# Reshaping an antibody interface against a HicA toxin

The target is a HicA-family addiction module toxin from unclassified Candidatus Melainabacteria. Its site consists mainly of strands and loops, with hydrophobic side chains lying among basic ones.

Target sequence: MTSIEKLTNKILNNQNDVKINELIKFMEYHGFTYRIGSKGHYIFRKGEKRVGAAVDHPSKRVKSFYVKDCIKMIQEK

Starting antibody Fv: VH: EVQLVESGGGLVKPGGSLRLSCAASGYTISDDAIHWVRQAPGKGLEWIGYIFEFDDEKHYNEKFKTRFTISVDKAKNSAYLQMNSLRAEDTAVYYCTRLGDDGIDFDYWGQGTLVTVSS VL: DIQMTQSPSSLSASVGDRVTITCRASEDLYNELAWYQQKPGKVPKLLIYDATTLDTGVPSRFSGTGSGTDYTLTISSLQPEDVATYFCQQSPSKYYTFGQGTKLEIK

The two are predicted to dock like this:
């Protein structure tokens, strides 16, 4: 199983333990790019699709509702 | 109140190096990305790069990536721009700046510091 | 990377005139465009973000329009204090790019 396949399984099956670097890798695999916004937000974009995720410090974790927002944005037609 | 103050500009010969400082007050500099932007006399604005120290996230305009380095000293609540191998075209006012609350636009600017690269 | 072309490079107008400045991008910006005013000897000041939203305290004579690759800053009735250089700025994914600027003068 590739590292991206393991990451995809983790994110799709357990949104409660996702780090920002993992979310970035997952979103980039789906063709998103990102920039740093303000107040701890990463802003992901692919064409018209845009979704933000705030990072908790010091854990560098992303709250599950942000991860779910990102998954929904990937799946949106 | 958020304030950014640049310092360390001056006259330097081509091939030389210079370190600029950006002192932040009214917030903790590591909590947001700090950007550097420059403006040559009579010219437009040119984005150099940023550091978001808290996540160790850095990004540079490719034009400067090999010669310029951005860093943060949390204890002094300051950012730095290390410039090496300076050229005449690097003559500019250098600003540190920060995105506003919407995360799109530069709403916090320092007053700038002038760097002159001349023989 | 996204190229930004701003026009005109300079402009002379009379007090009370309607002034327009345009900014064209090489790719869709999805309205992630800001306009700045820089008065002589001063730092840039944000006027408009998200293409159309006025920053706090910006006079209502300023407005932003546009979408896709074409964006416009309008001053509905030019005032003497509007003498400045105006810049557009975009932030696609990882880079920040400014337009070359438009120098606005009163004739």
């Amino acid at each position: 199983m590739t590292s991206i396949e393991k990451l995809t399984n983790k994110i799709l099956n357990n949104q409660n333990d996702v780090k920002i670097n993992e979310l970035i890798k997952f979103m980039e695999y789906h063709g998103f790019t990102y920039r740093i916004g303000s107040k701890g937000h990463y802003i992901f974009r692919k064409g018209e699709k845009r979704v933000g995720a705030a990072v908790d410090h010091p854990s560098k974790r992303v709250k599950s509702f942000y991860v779910k927002d990102c998954i929904k944005m990937i799946q949106e037609k | 109140e958020v304030q950014l103050v640049e310092s360390g500009g001056g006259l330097v010969k081509p091939g030389g190096s210079l370190r600029l400082s950006c002192a932040a007050s009214g917030y903790t500099i590591s909590d947001d990305a700090i950007h550097w932007v420059r403006q040559a006399p009579g010219k437009g604005l040119e984005w150099i790069g940023y550091i978001f120290e808290f996540d160790d996230e850095k990004h540079y305009n490719e034009k400067f990536k090999t010669r310029f380095t951005i860093s943060v000293d949390k204890a002094k609540n300051s950012a730095y721009l290390q410039m090496n191998s300076l050229r005449a075209e690097d003559t500019a006012v250098y600003y540190c700046t920060r995105l506003g609350d919407d995360g799109i636009d530069f709403d916090y600017w320092g007053q700038g510091t002038l760097v002159t690269v001349s023989s | 990377d996204i190229q930004m072309t701003q026009s005109p490079s300079s402009l002379s107008a009379s007090v009370g005139d309607r002034v327009t400045i345009t900014c064209r991008a090489s790719e869709d910006l999805y309205n992630e465009l800001a306009w700045y005013q820089q008065k002589p000897g001063k730092v840039p000041k944000l006027l408009i973000y998200d293409a159309t939203t006025l920053d706090t305290g910006v006079p209502s004579r300023f407005s932003g329009t546009g979408s896709g690759t074409d964006y416009t800053l309008t001053i509905s009735s030019l005032q003497p204090e509007d003498v400045a250089t105006y810049f557009c700025q975009q932030s696609p994914s990882k880079y920040y790019t400014f337009g070359q600027g438009t120098k606005l003068e009163i004739k």

All structures and binding effects here are computed predictions, not experimental findings. Numbering is sequential along each chain. Antibody residues are labelled VH or VL, and unlabelled residues belong to the target. Each mutant is compared with the parent sequence, the best design so far.

## Mutant 1

VL E32 forms salt bridges with R35, R45 and R50, while VH A33 and VL S93 only graze the target. What follows from VH A33→V, VL E32→Y and VL S93→G?

Result: The mutant is computed to be strongly unfavorable and yields no reliable pose. Losing the charge that complements the arginines is a plausible cause.

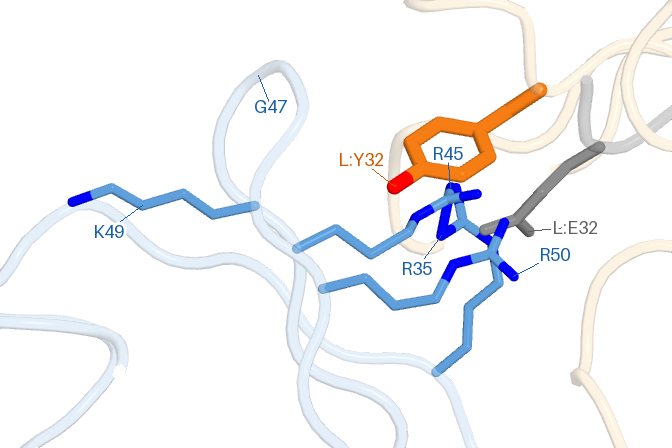
VL E32→Y near R35, R45 and R50, with the old side chain gray, the new one orange and target residues blue. These views use one predicted model apiece and draw its polar contacts as dashes; the discussion ignores those that don't recur across predictions.

## Mutant 2

VH I104 brushes R35 and R50, VL E32 pairs with the arginines, and VL K94 rests against Y34. How do VH I104→F, VL E32→Y and VL K94→R fare?

Result: They are predicted to impair binding greatly, leaving the pose uncertain. Suspicion again falls on the lost glutamate, although that substitution is not isolated.

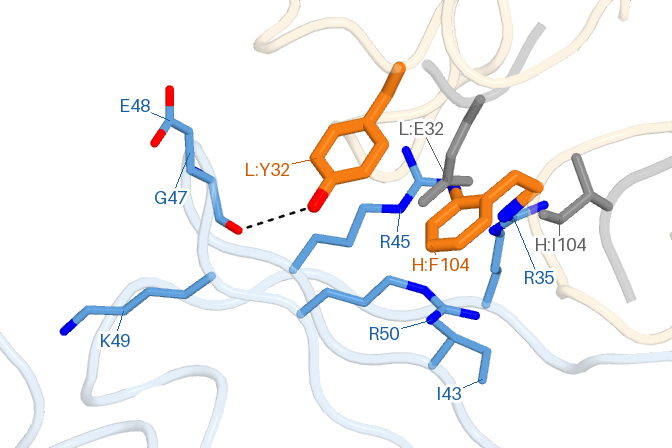
VL E32→Y and VH I104→F near R35, I43, R45 and R50.

## Mutant 3

VH F54 contacts H57, the VH G103 backbone hydrogen-bonds to R35, and VL K94 contacts Y34. What do VH F54→L, VH G103→S and VL K94→S do?

Result: A much weaker binder is expected. No dependable pose explains why, though lost aromatic packing or glycine flexibility could contribute.

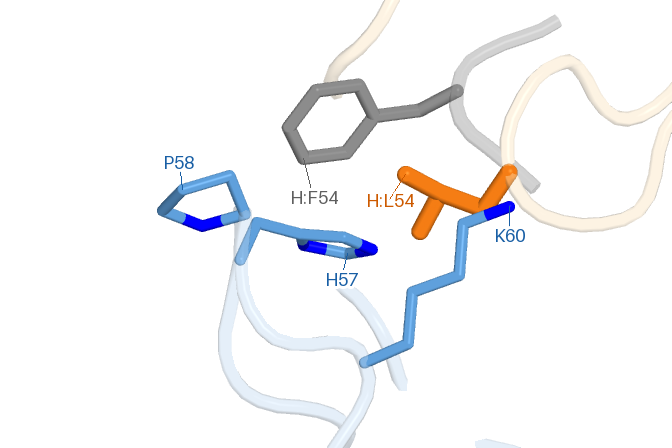
VH F54→L overlaid on the parent pose, near H57, P58 and K60.

## Mutant 4

VH A33 grazes I36, VH D55 hydrogen-bonds to Y42 and H57, and VL K94 contacts Y34. What happens with VH A33→V, VH D55→L and VL K94→R?

Result: Binding is predicted to improve greatly, and this becomes the parent sequence. VH V33 packs against I36, VH L55 against I20, Y42 and K60, and VL R94 adds a hydrogen bond to Y34 and contact with R35. Nearby, VH D31 now bonds to H57. Leucine probably suits the largely nonpolar surroundings of I20 and Y42 better than aspartate, but all three substitutions may contribute.

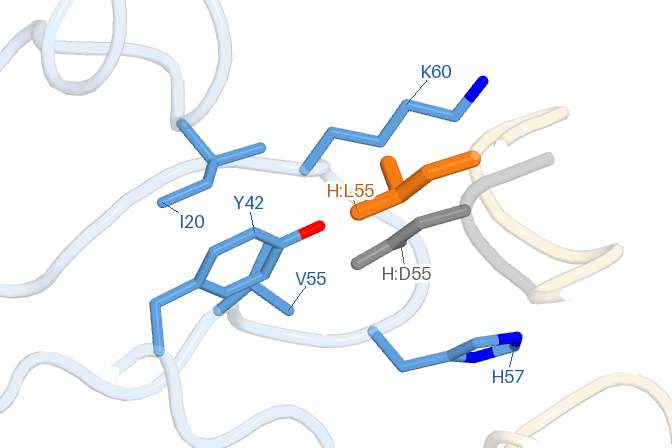
VH D55→L among I20, Y42, V55, H57 and K60.

## Mutant 5

VH F52 lies against I36, G40 and Y42, the VH L99 backbone bonds to S38, and VL Y96 skims R35 and I36. What is the effect of VH F52→G, VH L99→R and VL Y96→G?

Result: The combination is predicted to be highly deleterious, with no trustworthy pose. Removing two aromatic rings may hollow out the interface, and arginine may be unwelcome near a basic site.

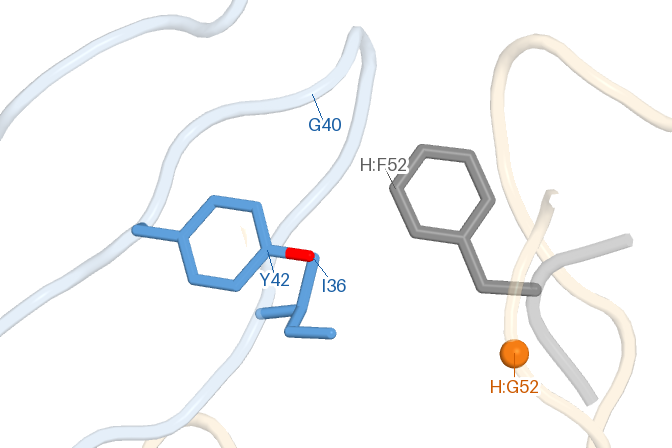
VH F52→G overlaid on the parent pose, near I36, G40 and Y42.

## Mutant 6

VH F52 contacts I36, G40 and Y42, whereas VH F106 and VL D55 make no lasting target contact. How do VH F52→Y, VH F106→L and VL D55→E compare?

Result: They are computed to be strongly unfavorable. VH Y52 bonds to the G40 backbone but leaves Y42, while VH D31, VH D32 and VH V33 lose interactions with H57, K39 and I36, respectively. The hydroxyl may shift the fit, or the other substitutions may act indirectly.

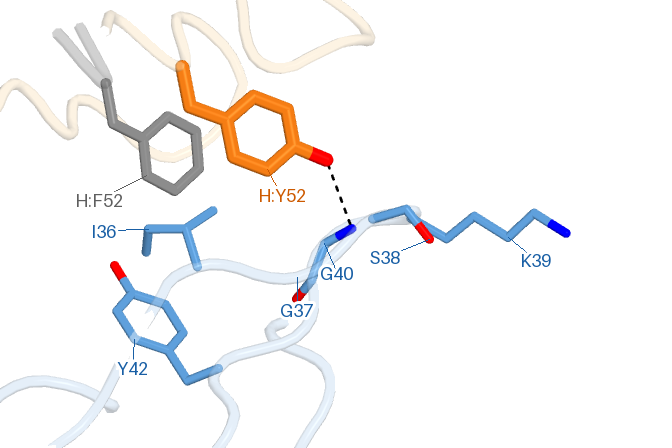
VH F52→Y beside I36, G40 and Y42.

## Mutant 7

VH D32 contacts S38 and bonds to the K39 backbone, VH F54 covers V55, H57, P58 and K60, and VL S91 brushes R35. What comes of VH D32→A, VH F54→Y and VL S91→R?

Result: This is expected to be a much weaker binder, and it cannot be placed reliably. Alanine cannot make the side-chain hydrogen bond, and the new arginine may repel R35.

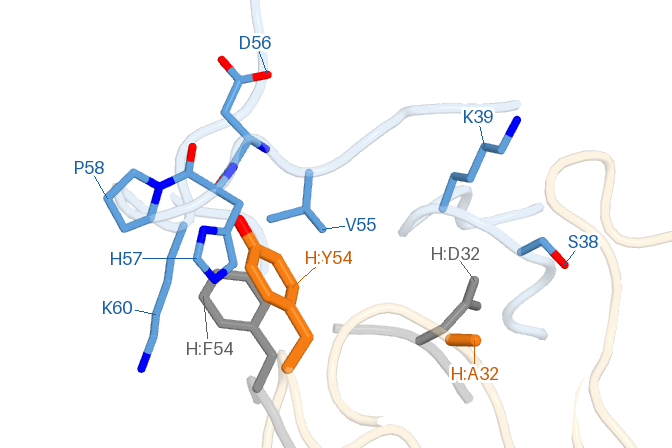
VH F54→Y and VH D32→A overlaid on the parent pose, near S38, K39, H57 and P58.

## Mutant 8

VH F54 covers the H57 region, VH L55 contacts I20, Y42 and K60, and the VH D102 backbone bonds to R35. What about VH F54→Y, VH L55→I and VH D102→Y?

Result: The set is predicted to impair binding greatly. VH Y54 gains bonds to the backbones of D56, P58 and K60, but VH I55 retains only Y42, and VH D31 loses its H57 bond. Added hydrogen bonds may not repay the lost packing.

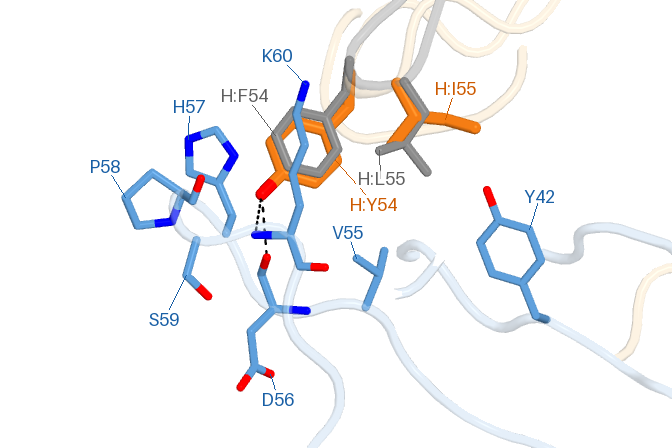
VH F54→Y and VH L55→I near Y42, D56, P58 and K60.

## Mutant 9

VH F54 sits against the H57 region, the VH G103 backbone bonds to R35, and VL Y30 lies along R45, G47 and E48. How do VH F54→I, VH G103→L and VL Y30→L fare?

Result: They are predicted to be highly deleterious, and the pose is unresolved. Branched aliphatic side chains may be poor replacements for broad aromatic faces.

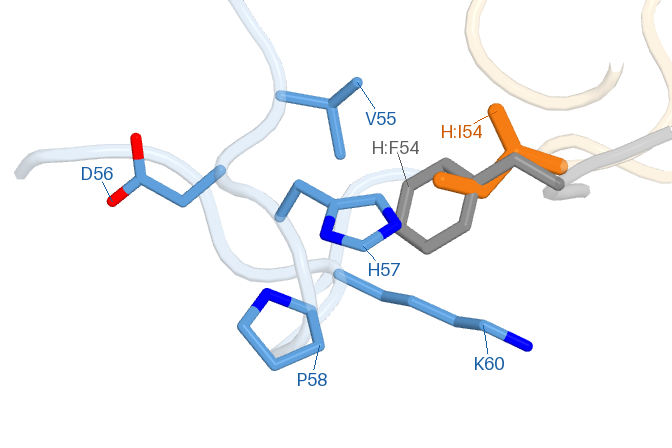
VH F54→I overlaid on the parent pose, near V55, H57, P58 and K60.

## Mutant 10

The VH L99 backbone bonds to S38, VH I104 grazes R35, and VH D107 has no persistent target contact. What do VH L99→F, VH I104→F and VH D107→A do?

Result: The mutant is computed to be favorable and becomes the parent sequence. VH F99 meets G37, and VH F104 spreads across R35, I36, G37 and I43. This broader packing plausibly outweighs the loss of backbone bonds from VH D102 and VH G103 to R35, and a new closeness of like charges between VL D28 and E48.

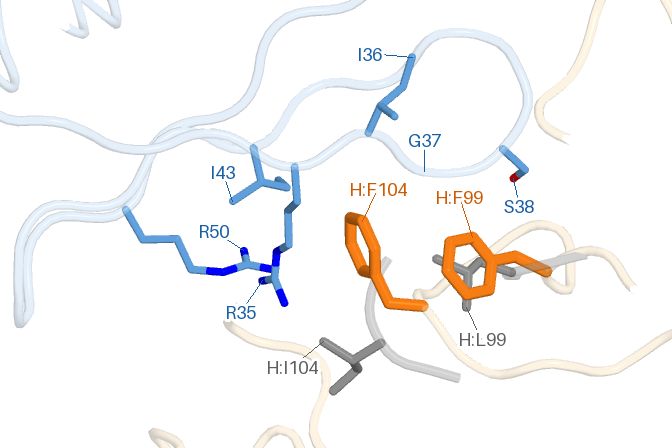
VH I104→F and VH L99→F near R35, I36, G37 and I43.

## Mutant 11

VH D31 bonds to H57, VH F52 contacts I36 and G40, and VH E57 bonds to Y34. What follows from VH D31→E, VH F52→Y and VH E57→I?

Result: Much weaker binding is expected. VH E31 only skims H57, which now bonds to VH Y52. VH I57 contacts I36 instead of Y34, and VL R94 also stops packing against Y34. Loosening the hold on that tyrosine may explain part of the cost.

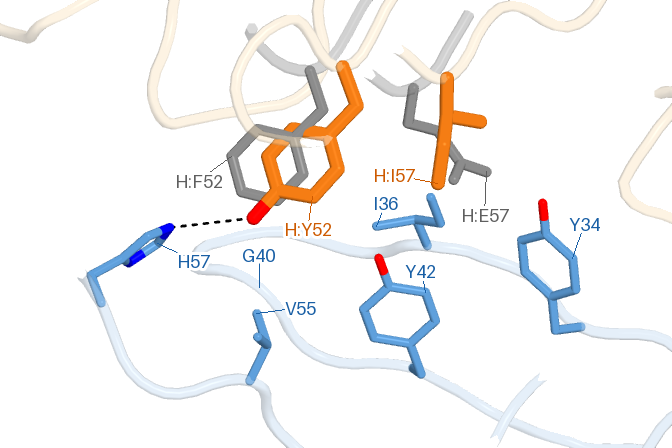
VH F52→Y and VH E57→I near Y34, I36, Y42 and H57.

## Mutant 12

VH L55 nestles among I20, Y42, V55 and K60, VH H59 bonds to Y34, and VL Y30 contacts R45, G47 and E48. What happens with VH L55→D, VH H59→Y and VL Y30→I?

Result: The substitutions are computed to be strongly unfavorable, without a credible pose. Returning aspartate to a largely nonpolar patch probably hurts, though the other two may as well.

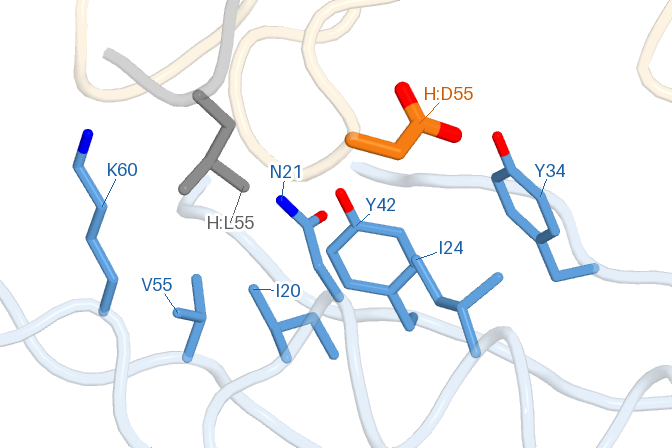
VH L55→D overlaid on the parent pose, near I20, Y42, V55 and K60.

## Mutant 13

VH D31 bonds to H57, VH D101 forms a salt bridge with K39, and VL P92 brushes R35 and R45. How do VH D31→H, VH D101→Q and VL P92→E compare?

Result: Together they are predicted to be highly deleterious. VH H31 keeps the H57 bond and VL E92 pairs with R45, but VH Q101 loses the K39 bridge and VL Y30 leaves R45. The new ion pair apparently cannot offset those losses, or perhaps the loss of proline's rigidity.

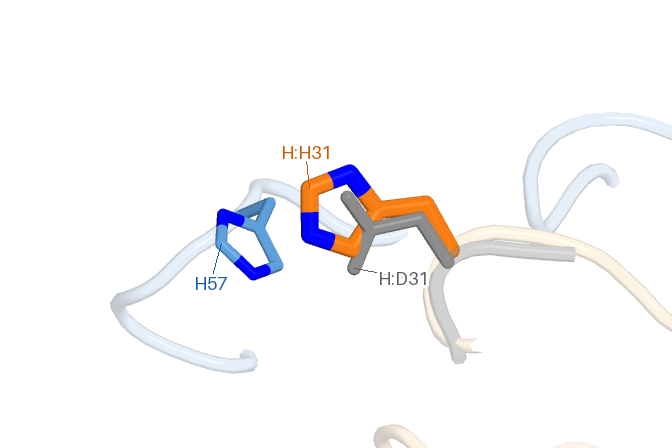
VH D31→H beside H57.

## Mutant 14

VH F99 contacts G37, VL L29 has no regular target contact, and VL R94 lies against Y34 and R35, bonding to the Y34 backbone. What comes of VH F99→L, VL L29→I and VL R94→K?

Result: The change is predicted to be roughly neutral, and the parent sequence stays. VH L99 contacts G37 and S38, while VL K94 still rests on Y34, with a bond between their backbones. Both positions seem tolerant, hinting that other substitutions drove the earlier gains.

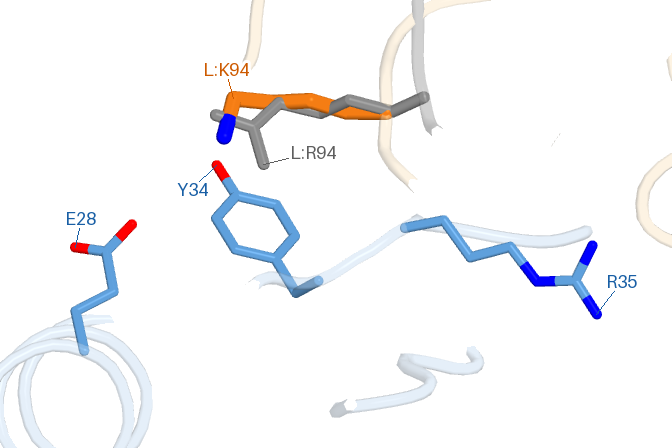
VL R94→K near E28, Y34 and R35.

## Mutant 15

VH F52 contacts I36 and G40, VL E32 pairs with R35, R45 and R50, and VL P92 skims R35 and R45. What about VH F52→L, VL E32→L and VL P92→F?

Result: They are predicted to impair binding severely. VH L52 scarcely reaches I36, while VL L32 contacts R35 and VL F92 contacts R45. The salt bridges from VL position 32 are gone, and nonpolar contact seems a poor replacement.

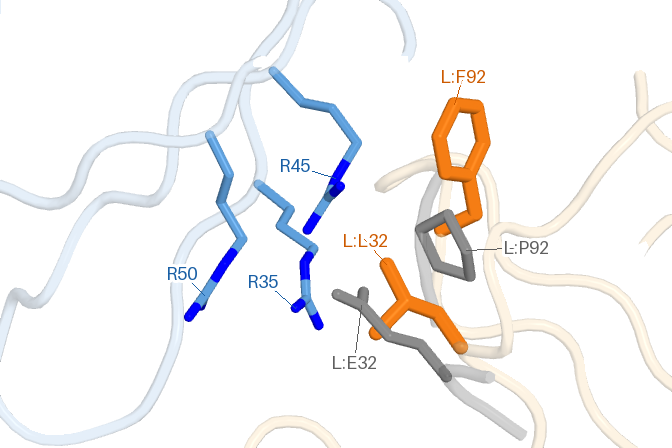
VL E32→L and VL P92→F near R35, R45 and R50.

## Mutant 16

VH F54 covers V55, H57, P58 and K60, while VH H59 and VL R94 both bond to Y34. What is the effect of VH F54→Y, VH H59→M and VL R94→E?

Result: A weaker binder is expected. VH Y54 bonds to the P58 backbone but leaves V55, VH M59 makes no lasting contact, and VL E94 retains only R35. The lost Y34 bonds, and that between VH D31 and H57, likely contribute.

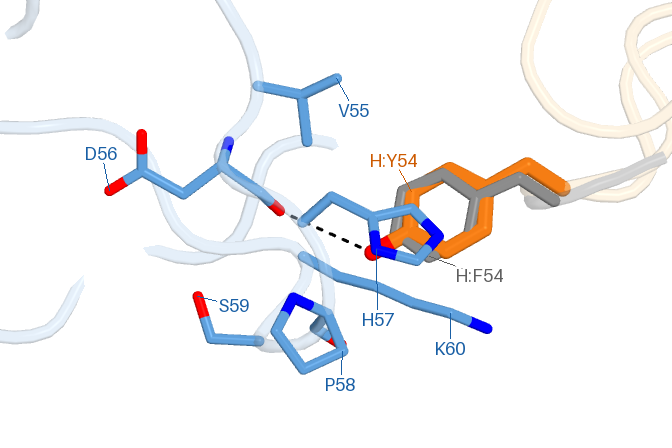
VH F54→Y near V55, H57, P58 and K60.

## Mutant 17

VH D32 contacts S38 and bonds to the K39 backbone, while VH V33 and VH F52 both press against I36. How do VH D32→N, VH V33→Y and VH F52→Y fare?

Result: The mutant is computed to be strongly unfavorable, and its placement is uncertain. Two tyrosines may crowd the space around I36.

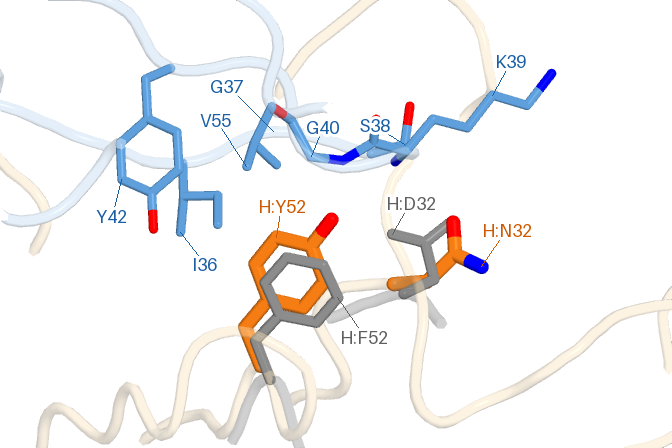
VH F52→Y and VH D32→N overlaid on the parent pose, near I36, S38, K39 and G40.

## What the target wants

The best design is mutant 10, predicted to bind far better than the start. It carries VH A33→V, VH D55→L, VH L99→F, VH I104→F, VH D107→A and VL K94→R.

Final sequence: VH: EVQLVESGGGLVKPGGSLRLSCAASGYTISDDVIHWVRQAPGKGLEWIGYIFEFLDEKHYNEKFKTRFTISVDKAKNSAYLQMNSLRAEDTAVYYCTRFGDDGFDFAYWGQGTLVTVSS VL: DIQMTQSPSSLSASVGDRVTITCRASEDLYNELAWYQQKPGKVPKLLIYDATTLDTGVPSRFSGTGSGTDYTLTISSLQPEDVATYFCQQSPSRYYTFGQGTKLEIK

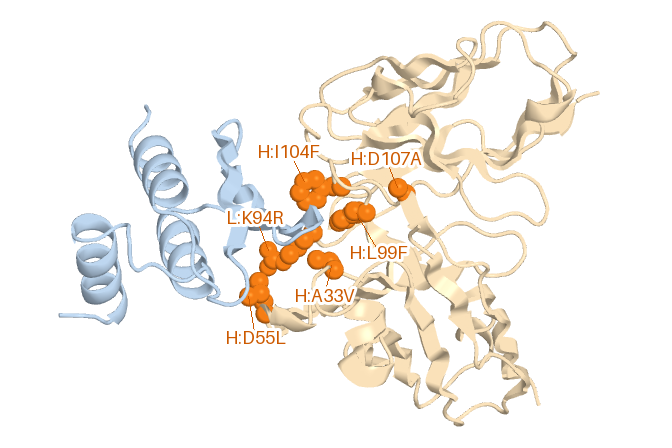
The final complex, with the target pale blue, the binder pale orange and side chains that differ from the start as orange spheres.

The predictions favor close hydrophobic packing: compact VH V33 with aromatic VH Y50 and VH F52 around I36, VH L55 between I20 and Y42, VH F54 against the H57 loop, and VH F104 across R35 and I43. Around these, they favor acidic VL E32 facing the arginines, acidic VH D101 facing K39, and aromatic VL Y30 beside R45. Hydrogen bonds complete the fit, from VH D31 to H57, VH D32 to the K39 backbone, and VH E57 and VH H59 to Y34. VH position 99 appears to accept leucine or phenylalanine, and VL position 94 lysine or arginine.

Because substitutions come in groups, individual preferences remain inferences. Within that limit, the predictions favor keeping the charge at VL position 32 and leucine at VH position 55, and avoiding smaller residues or tyrosine at VH positions 52 and 54, even where a hydroxyl adds hydrogen bonds.